# Reading a nanobody interface on acyl carrier protein

The target is acyl carrier protein from Rhabditomorpha, possibly one domain of it.

Target sequence: MVEDKLRRLTTFFTSKSFDEIDMGFSLENDINVDRGYFLEMMAGALTYHFGIETEASALEGFSTLQDIADYIASHQ

Starting nanobody, numbered sequentially along the chain shown: DVQLVESGGGSVQAGGSLRLSCAASGRTEGIIAAAWFRQAPGKEREFVVAISLSSGSTSYADSVKGRFTISVDNAKDTVYLQMNSLKPEDTAVYYCAALVYEPERDTLETYWGLGTQVTVSS

Predicted starting complex, target first:
Amino acid sequence: MVEDKLRRLTTFFTSKSFDEIDMGFSLENDINVDRGYFLEMMAGALTYHFGIETEASALEGFSTLQDIADYIASHQ
Amino acid sequence: DVQLVESGGGSVQAGGSLRLSCAASGRTEGIIAAAWFRQAPGKEREFVVAISLSSGSTSYADSVKGRFTISVDNAKDTVYLQMNSLKPEDTAVYYCAALVYEPERDTLETYWGLGTQVTVSS
């Protein structure tokens, strides 16, 4: 559930399909937007969709979608 | 289901402006984000801009920053793309996309419009 949502959010900012994105997907490569903006959008999703008050700075150390999923799991 | 209909495409000379509209209909209450993509002949579809409808946060591709602006009508069913200082390389079919949360299944689904042609002449 969380994994599928994160993969779908990522398709919205890349040219990759849902099936091309796994939880090892790099947050630093293969995206068509600045990494800072991507993390800002992801932090917004965590805050408003997952209910976890998150700033983009909290995600700066993360390398993959799995890192974000682990963050969500630790805050639920 | 959500249906998306783009309009406002056309031909314009370099340096000109166009405003694209994306009207959403159907089960629009689940839309959490909207985006514009474009596809030039012989190229893959590329990201242009997205907006979160819950937070208002936006993200622009570097190639359009400062020239393009995404906005949303207060009615929440229409998304706009203001395109200024257009260049021949902006020539493409522009697609609207919506990311929709479906609470019955706890899923996110992406819906696409059929696209509108933008042609920029030098």
């Amino acid at each position: 559930m969380v994994e599928d949502k994160l993969r779908r959010l990522t398709t919205f900012f890349t040219s990759k399909s849902f099936d091309e994105i796994d939880m090892g997907f790099s947050l630093e490569n293969d995206i068509n937007v600045d990494r800072g903006y991507f993390l800002e959008m992801m932090a917004g999703a965590l805050t408003y969709h997952f209910g976890i008050e998150t700033e983009a700075s909290a995600l700066e150390g993360f390398s993959t979608l799995q890192d974000i999923a682990d963050y969500i799991a630790s805050h639920q | 289901d959500v249906q998306l209909v783009e309009s406002g495409g056309g031909s314009v000379q370099a340096g000109g402006s166009l405003r694209l509209s994306c009207a959403a209909s159907g089960r629009t209450e689940g839309i959490i984000a909207a985006a514009w993509f474009r596809q030039a002949p012989g190229k893959e579809r590329e990201f242009v801009v997205a907006i979160s409808l819950s937070s208002g946060s936006t993200s622009y591709a570097d190639s359009v920053k400062g020239r393009f602006t995404i906005s949303v009508d207060n009615a929440k069913d229409t998304v706009y793309l203001q395109m200024n200082s257009l260049k021949p390389e902006d020539t493409a079919v522009y697609y609207c996309a919506a990311l929709v949360y479906e609470p019955e299944r706890d899923t996110l689904e992406t819906y696409w419009g059929l696209g509108t042609q933008v042609t920029v002449s030098s």

Structures and outcomes here are both computed; no affinity has been measured.

## CDR3 beside Lys5, Arg8 and His49

Trial 1 pairs two neighboring CDR3 mutations, Leu108Arg and Glu109Asp, on the starting design, which serves as the first reference. So here's the deal with this variant: it is predicted to bind the target worse. In the reference, Leu108 lies against the target's Lys5 and Arg8, its backbone hydrogen-bonding to Arg8, while Glu109 forms a salt bridge with Arg8. The variant has no reliable modelled placement. Arg108 probably suffers from charge repulsion beside two basic residues, though the pair cannot be separated. The reference stays.

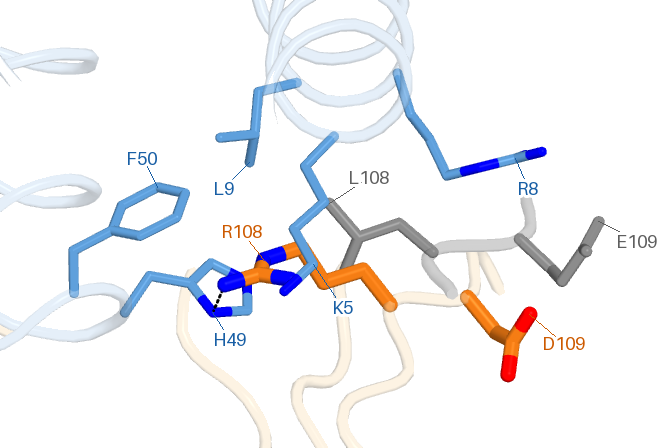
Leu108Arg and Glu109Asp near target residues Lys5, Arg8, Leu9 and His49, with the old side chains gray, the new ones orange and the target's residues blue. Dashes in these pictures mark polar contacts in a single prediction; some don't hold up in repeat predictions, and the text doesn't count them.

Trial 2 changes two other CDR3 residues, Leu99Ile and Tyr101Asp. Bearing these substitutions, the binder is predicted to bind with about unchanged strength. Ile99 keeps Leu99's contacts with the target's Leu9 and Phe12. Asp101 stays against His49, as Tyr101 did, and adds a hydrogen bond to it. Elsewhere Leu108 gains His49 but loses Arg8, and Ser55 loses Tyr48. Swapping one aliphatic side chain for another plausibly explains why position 99 is undisturbed. The reference stays.

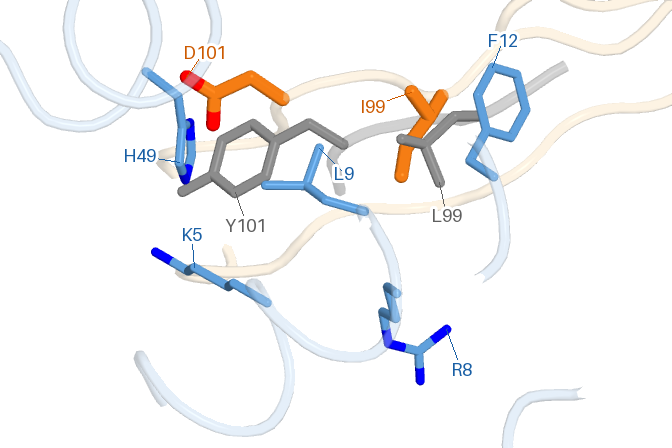
Leu99Ile and Tyr101Asp near target residues Arg8, Leu9, Phe12 and His49.

Trial 3 is a single CDR3 mutation, Glu109Gln. By prediction, it is binding-neutral. Glu109 has a salt bridge with the target's Arg8; Gln109, similar in size but uncharged, only grazes that residue. The likely inference is that this particular charge pair adds little to the predicted strength. The reference is unchanged.

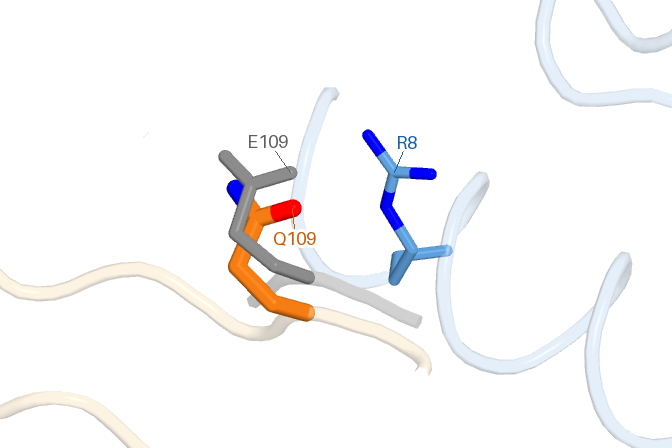
Glu109Gln near target residue Arg8.

Trial 4 joins Asp106Thr to Leu108Ile, both in CDR3. Set against the target, the pair is predicted to be unfavorable. Asp106 starts in a salt bridge with the target's Lys5, and Leu108 sits on Lys5 and Arg8. With both replaced, the model finds no dependable pose. Thr106 cannot supply the negative charge that Lys5 had beside it, which may contribute, but Ile108 could share the blame. The reference stays.

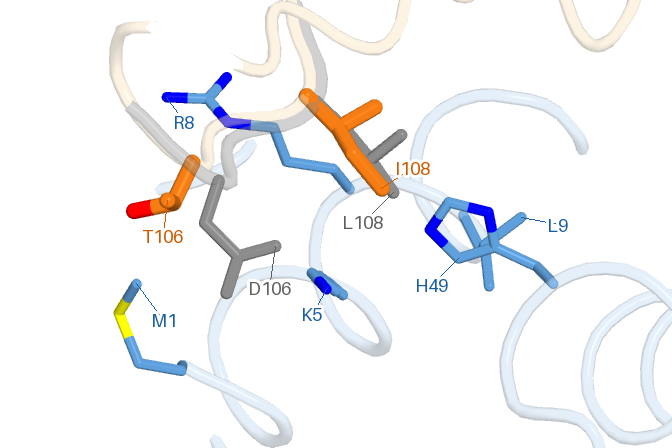
Asp106Thr and Leu108Ile, laid onto the earlier design's pose, near target residues Lys5, Arg8, Leu9 and His49.

Trial 5 combines Thr58Leu in CDR2 with Glu109Tyr in CDR3. The interaction made by this variant is modelled as losing strength against the reference. Thr58 has only marginal contact with the target's Tyr37, while Glu109 pairs with Arg8. Neither new side chain has a trustworthy placement. Since Glu109Gln was neutral, lost charge alone is a poor explanation; the bulk of Tyr109 or the greasier Leu58 may matter. The reference stays.

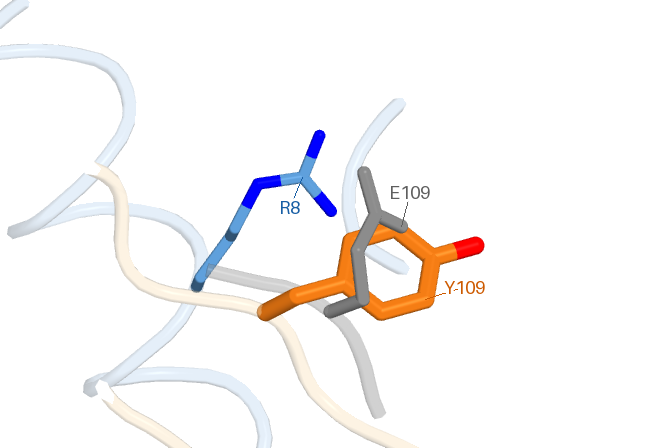
Glu109Tyr near target residue Arg8.

## CDR2 and CDR1 over Phe12, Met41 and Tyr48

Trial 6 makes one mutation in CDR2, Ser52Leu. So here's the deal: the variant is predicted to bind the target better. Ser52 scarcely reaches the target's Met41, whereas Leu52 rests against Met41, Gly44 and Ala45. Phe47 also gains Thr14 and Ser15, and Ser57 gains Met41, although Leu108 loses its backbone hydrogen bond to Arg8. A larger nonpolar side chain probably suits this largely nonpolar patch. Ser52Leu is carried forward as the new reference.

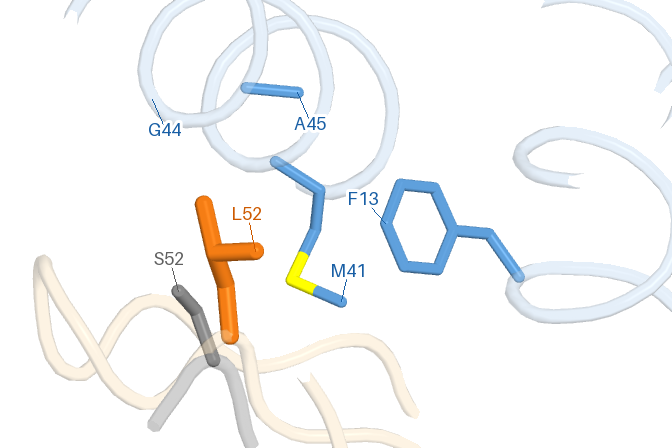
Ser52Leu near target residues Phe13, Met41, Gly44 and Ala45.

Trial 7 adds Ala33Ile, in CDR1. Bearing this substitution, the binder is predicted to bind less strongly. Ile33 keeps Ala33's contact with the target's Phe12, and neighboring Ile32 gains His49. Against that, Phe47 loses Thr14 and Ser15, and Ser55 loses Tyr48. The added bulk may shift the surrounding contacts at some cost. The reference stays, with Ala33.

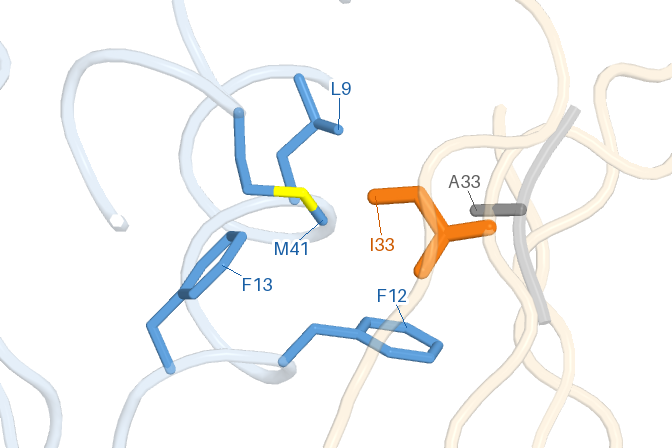
Ala33Ile near target residues Leu9, Phe12, Phe13 and Met41.

Trial 8 pairs Ser54Glu in CDR2 with Leu99Ile in CDR3. Together they are a predicted gain for binding. Glu54 still meets the target's Tyr48, as Ser54 did, and Ile99 retains Arg8, Leu9 and Phe12. Leu108 regains its backbone hydrogen bond to Arg8. Ser59 exchanges Met41 for Phe13, and Phe47 gives up Thr14 and Ser15. These mixed changes do not show which mutation helps. Both are carried forward in the new reference.

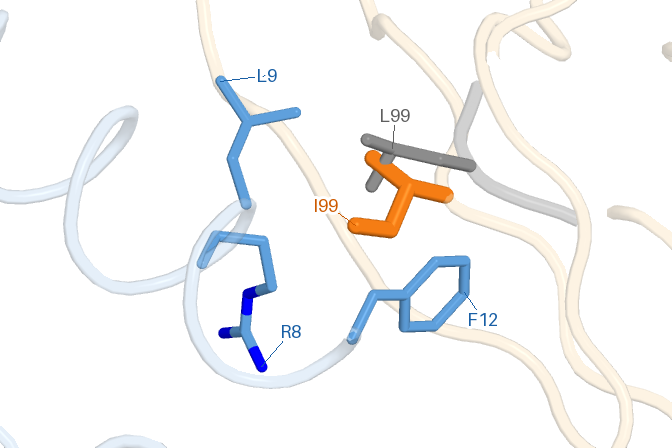
Leu99Ile near target residues Arg8, Leu9 and Phe12.

Trial 9 brings in Gly30Asn from CDR1 and Ser55Gly from CDR2. Against the target, the combination is predicted to be unfavorable. Position 30 has no steady target contact before or after. Ser55 lies on the target's Tyr48, which Gly55, lacking a side chain, hardly meets. Ala50 loses Phe12 and Ser59 loses Phe13, yet Phe47, Ser59 and Thr110 each gain a contact elsewhere. The lost contact at 55 may contribute, but the pair leaves this open. The reference stays.

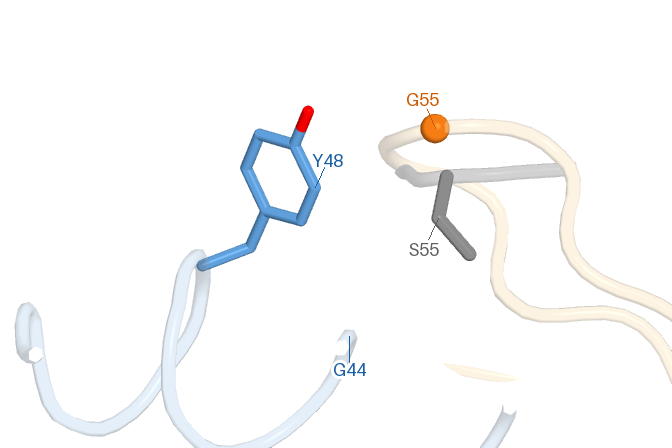
Ser55Gly near target residues Gly44 and Tyr48.

Trial 10 tests Glu29Ser, in CDR1. The interaction made by this variant is predicted to lose strength against the reference. Neither Glu29 nor Ser29 makes a steady contact with the target, and the only listed change is that Ala50 no longer meets Phe12. The contacts do not really explain the result. The reference stays.

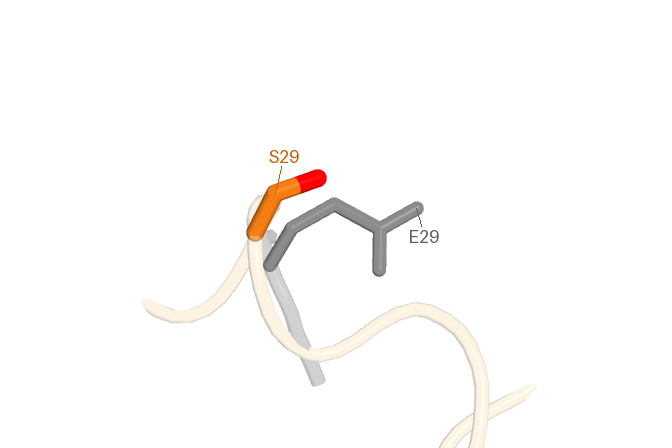
Glu29Ser, with no target residue close enough to be drawn.

Trial 11 couples Ser55Trp in CDR2 with Ala98Val in CDR3. So here's the deal with this variant: it is predicted to bind the target worse. Trp55 covers Gly44 as well as the target's Tyr48, while Val98 stays as marginal to Phe12 as Ala98 was. Meanwhile Ala33, Phe47 and Ala50 all lose Phe12. The bulkier side chains may disturb more than they add, although their effects are not separated. The reference stays.

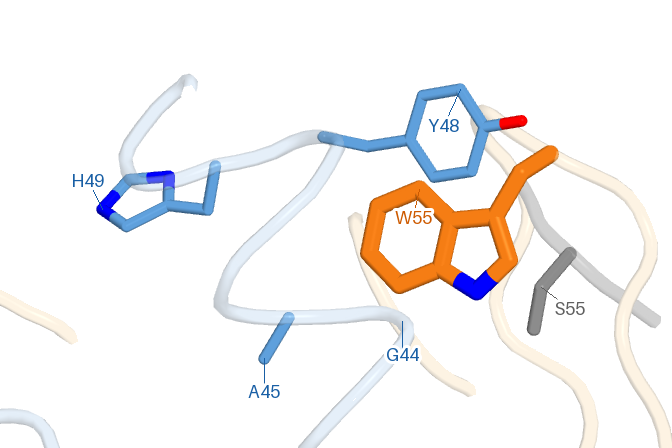
Ser55Trp near target residues Gly44, Ala45, Tyr48 and His49.

Trial 12 places two mutations in CDR2, Leu52Arg and Thr58Gln. Bearing these substitutions, the binder is predicted to bind far less strongly. Leu52 had been covering the target's Met41, Gly44 and Ala45; Thr58 sat only at the edge of Tyr37 and Met41. No credible pose remains. Putting a positive charge against a nonpolar patch is the likelier problem, though Gln58 is not excluded. The reference stays.

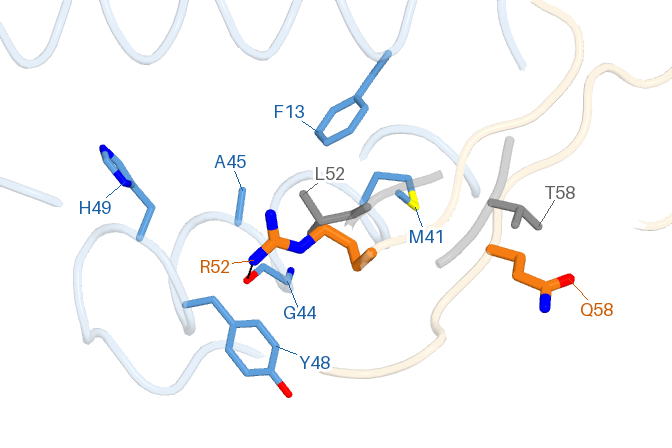
Leu52Arg and Thr58Gln near target residues Met41, Gly44, Ala45 and Tyr48.

Trial 13 unites Ala33Ile in CDR1 with Ser55Gly in CDR2. The pair is a predicted gain for binding. Ile33 touches both Phe12 and Met41 of the target, where Ala33 met only Phe12, while Gly55 largely gives up Tyr48. Ile32 gains His49 and Thr110 gains Phe12. Ala50 trades Phe12 for Phe13, Phe47 loses Phe12, and Ser59 loses Phe13. The extra nonpolar contact from Ile33 may help, but Ala33Ile alone fared worse in an earlier background, so the credit belongs to the combination. Both mutations are carried forward.

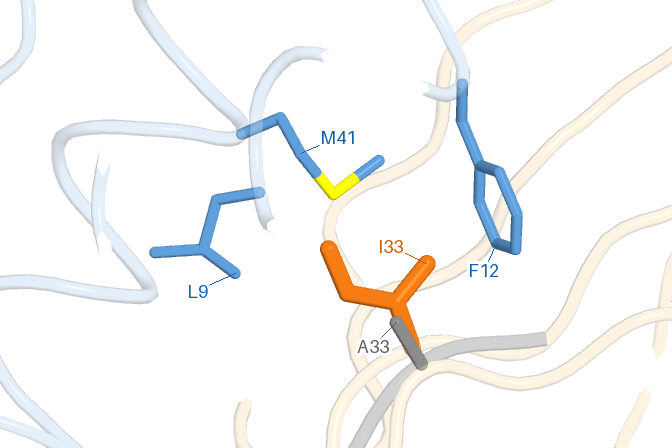
Ala33Ile near target residues Leu9, Phe12 and Met41.

Trial 14 alters CDR2 through Glu54Val and Ser57Thr. Their effect against the target is predicted to be nil, or nearly so. Val54 remains on the target's Tyr48, just as Glu54 was, and Thr57 settles against Glu40 and Met41, which Ser57 only skims. A charge at 54 therefore seems unnecessary, unless the two mutations offset each other. The reference stays.

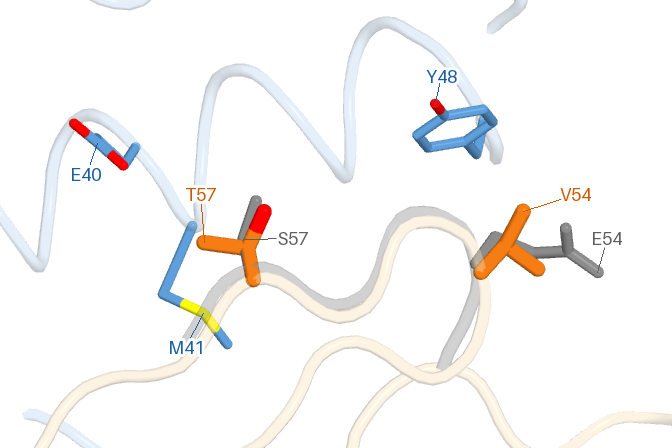
Glu54Val and Ser57Thr near target residues Glu40, Met41 and Tyr48.

Trial 15 sets Leu52Arg in CDR2 alongside Thr110Tyr in CDR3. The interaction made by this variant is predicted to lose a great deal of strength against the reference. Leu52 covers the target's Met41 and Gly44; Thr110 hydrogen-bonds to Arg8 and rests on Phe12. The variant has no well-defined pose. Arg52 again brings charge to a nonpolar patch, a plausible cause, but Tyr110 may add to the damage. The reference stays.

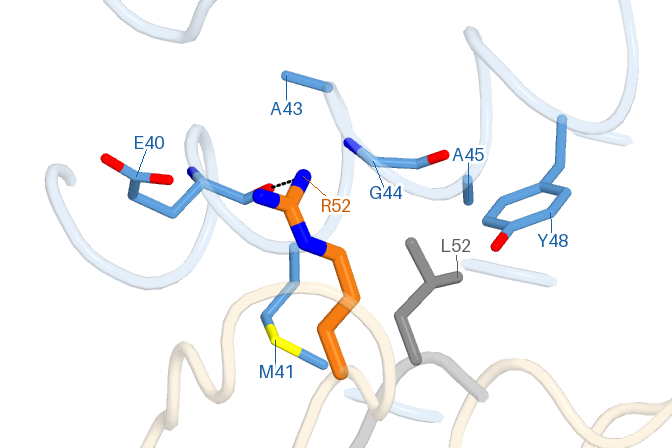
Leu52Arg near target residues Glu40, Met41, Gly44, Ala45 and Tyr48.

## CDR3 against Leu9 and Phe12

Trial 16 changes one CDR3 residue, Ile99Glu. So here's the deal with this variant: it is predicted to bind the target far worse. Ile99 touches the target's Arg8, Leu9 and Phe12; Glu99 keeps only Phe12. Ile33, Phe37 and Phe47 also exchange some target contacts for others. A charged side chain is probably ill suited to a site bordered by Leu9 and Phe12, and it makes no contact with nearby Arg8 to compensate. The reference stays.

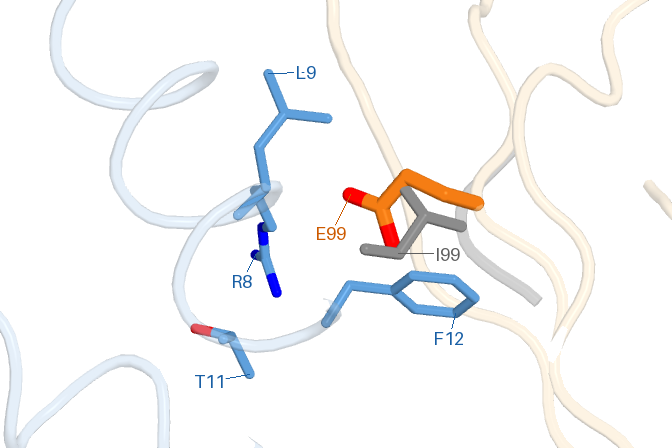
Ile99Glu near target residues Arg8, Leu9, Thr11 and Phe12.

## The resulting design

The overall best is the variant from trial 13, carrying Ala33Ile, Ser52Leu, Ser54Glu, Ser55Gly and Leu99Ile. It is predicted to bind far better than the starting design, with a confidently modelled interface.

Final binder sequence: DVQLVESGGGSVQAGGSLRLSCAASGRTEGIIIAAWFRQAPGKEREFVVAILLEGGSTSYADSVKGRFTISVDNAKDTVYLQMNSLKPEDTAVYYCAAIVYEPERDTLETYWGLGTQVTVSS

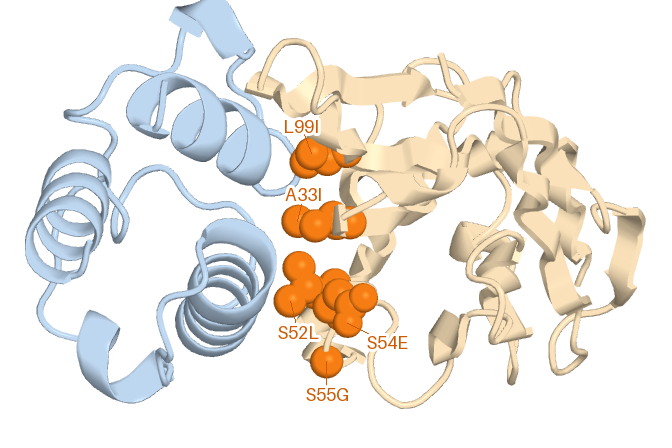
The whole final complex, with the target pale blue, the binder pale orange and the side chains that differ from the start shown as orange spheres.

## What this target wants from a binder

The predictions favor a nonpolar center flanked by selected polar contacts. Position 52 is the clearest case: leucine facing Met41 and Gly44 improves on serine, while arginine appears in two badly weakened pairs. Position 99 wants an aliphatic side chain against Leu9 and Phe12. Leucine and isoleucine both serve, whereas glutamate alone is strongly unfavorable.

Position 33 depends on context. Isoleucine hurts by itself in one background but belongs to a favorable pair with Gly55 in a later one. Position 55 is similar: glycine appears in both a losing and a winning pair, and tryptophan only in a losing one.

Around the basic residues, keeping Asp106 opposite Lys5 and Leu108 beside Lys5 and Arg8 is the cautious choice, since their replacements fail only in combinations. Glu109 can become glutamine at little predicted cost, so its salt bridge appears dispensable; aspartate and tyrosine there are unresolved. Position 101 accepts tyrosine or, alongside Ile99, aspartate near His49. Position 54 tolerates glutamate or valine against Tyr48, the latter tested with Thr57.

Above all, avoid placing charge against the nonpolar patches, and do not assume that residues without target contacts are free to change: Glu29Ser is predicted to weaken binding for reasons the contacts leave unexplained.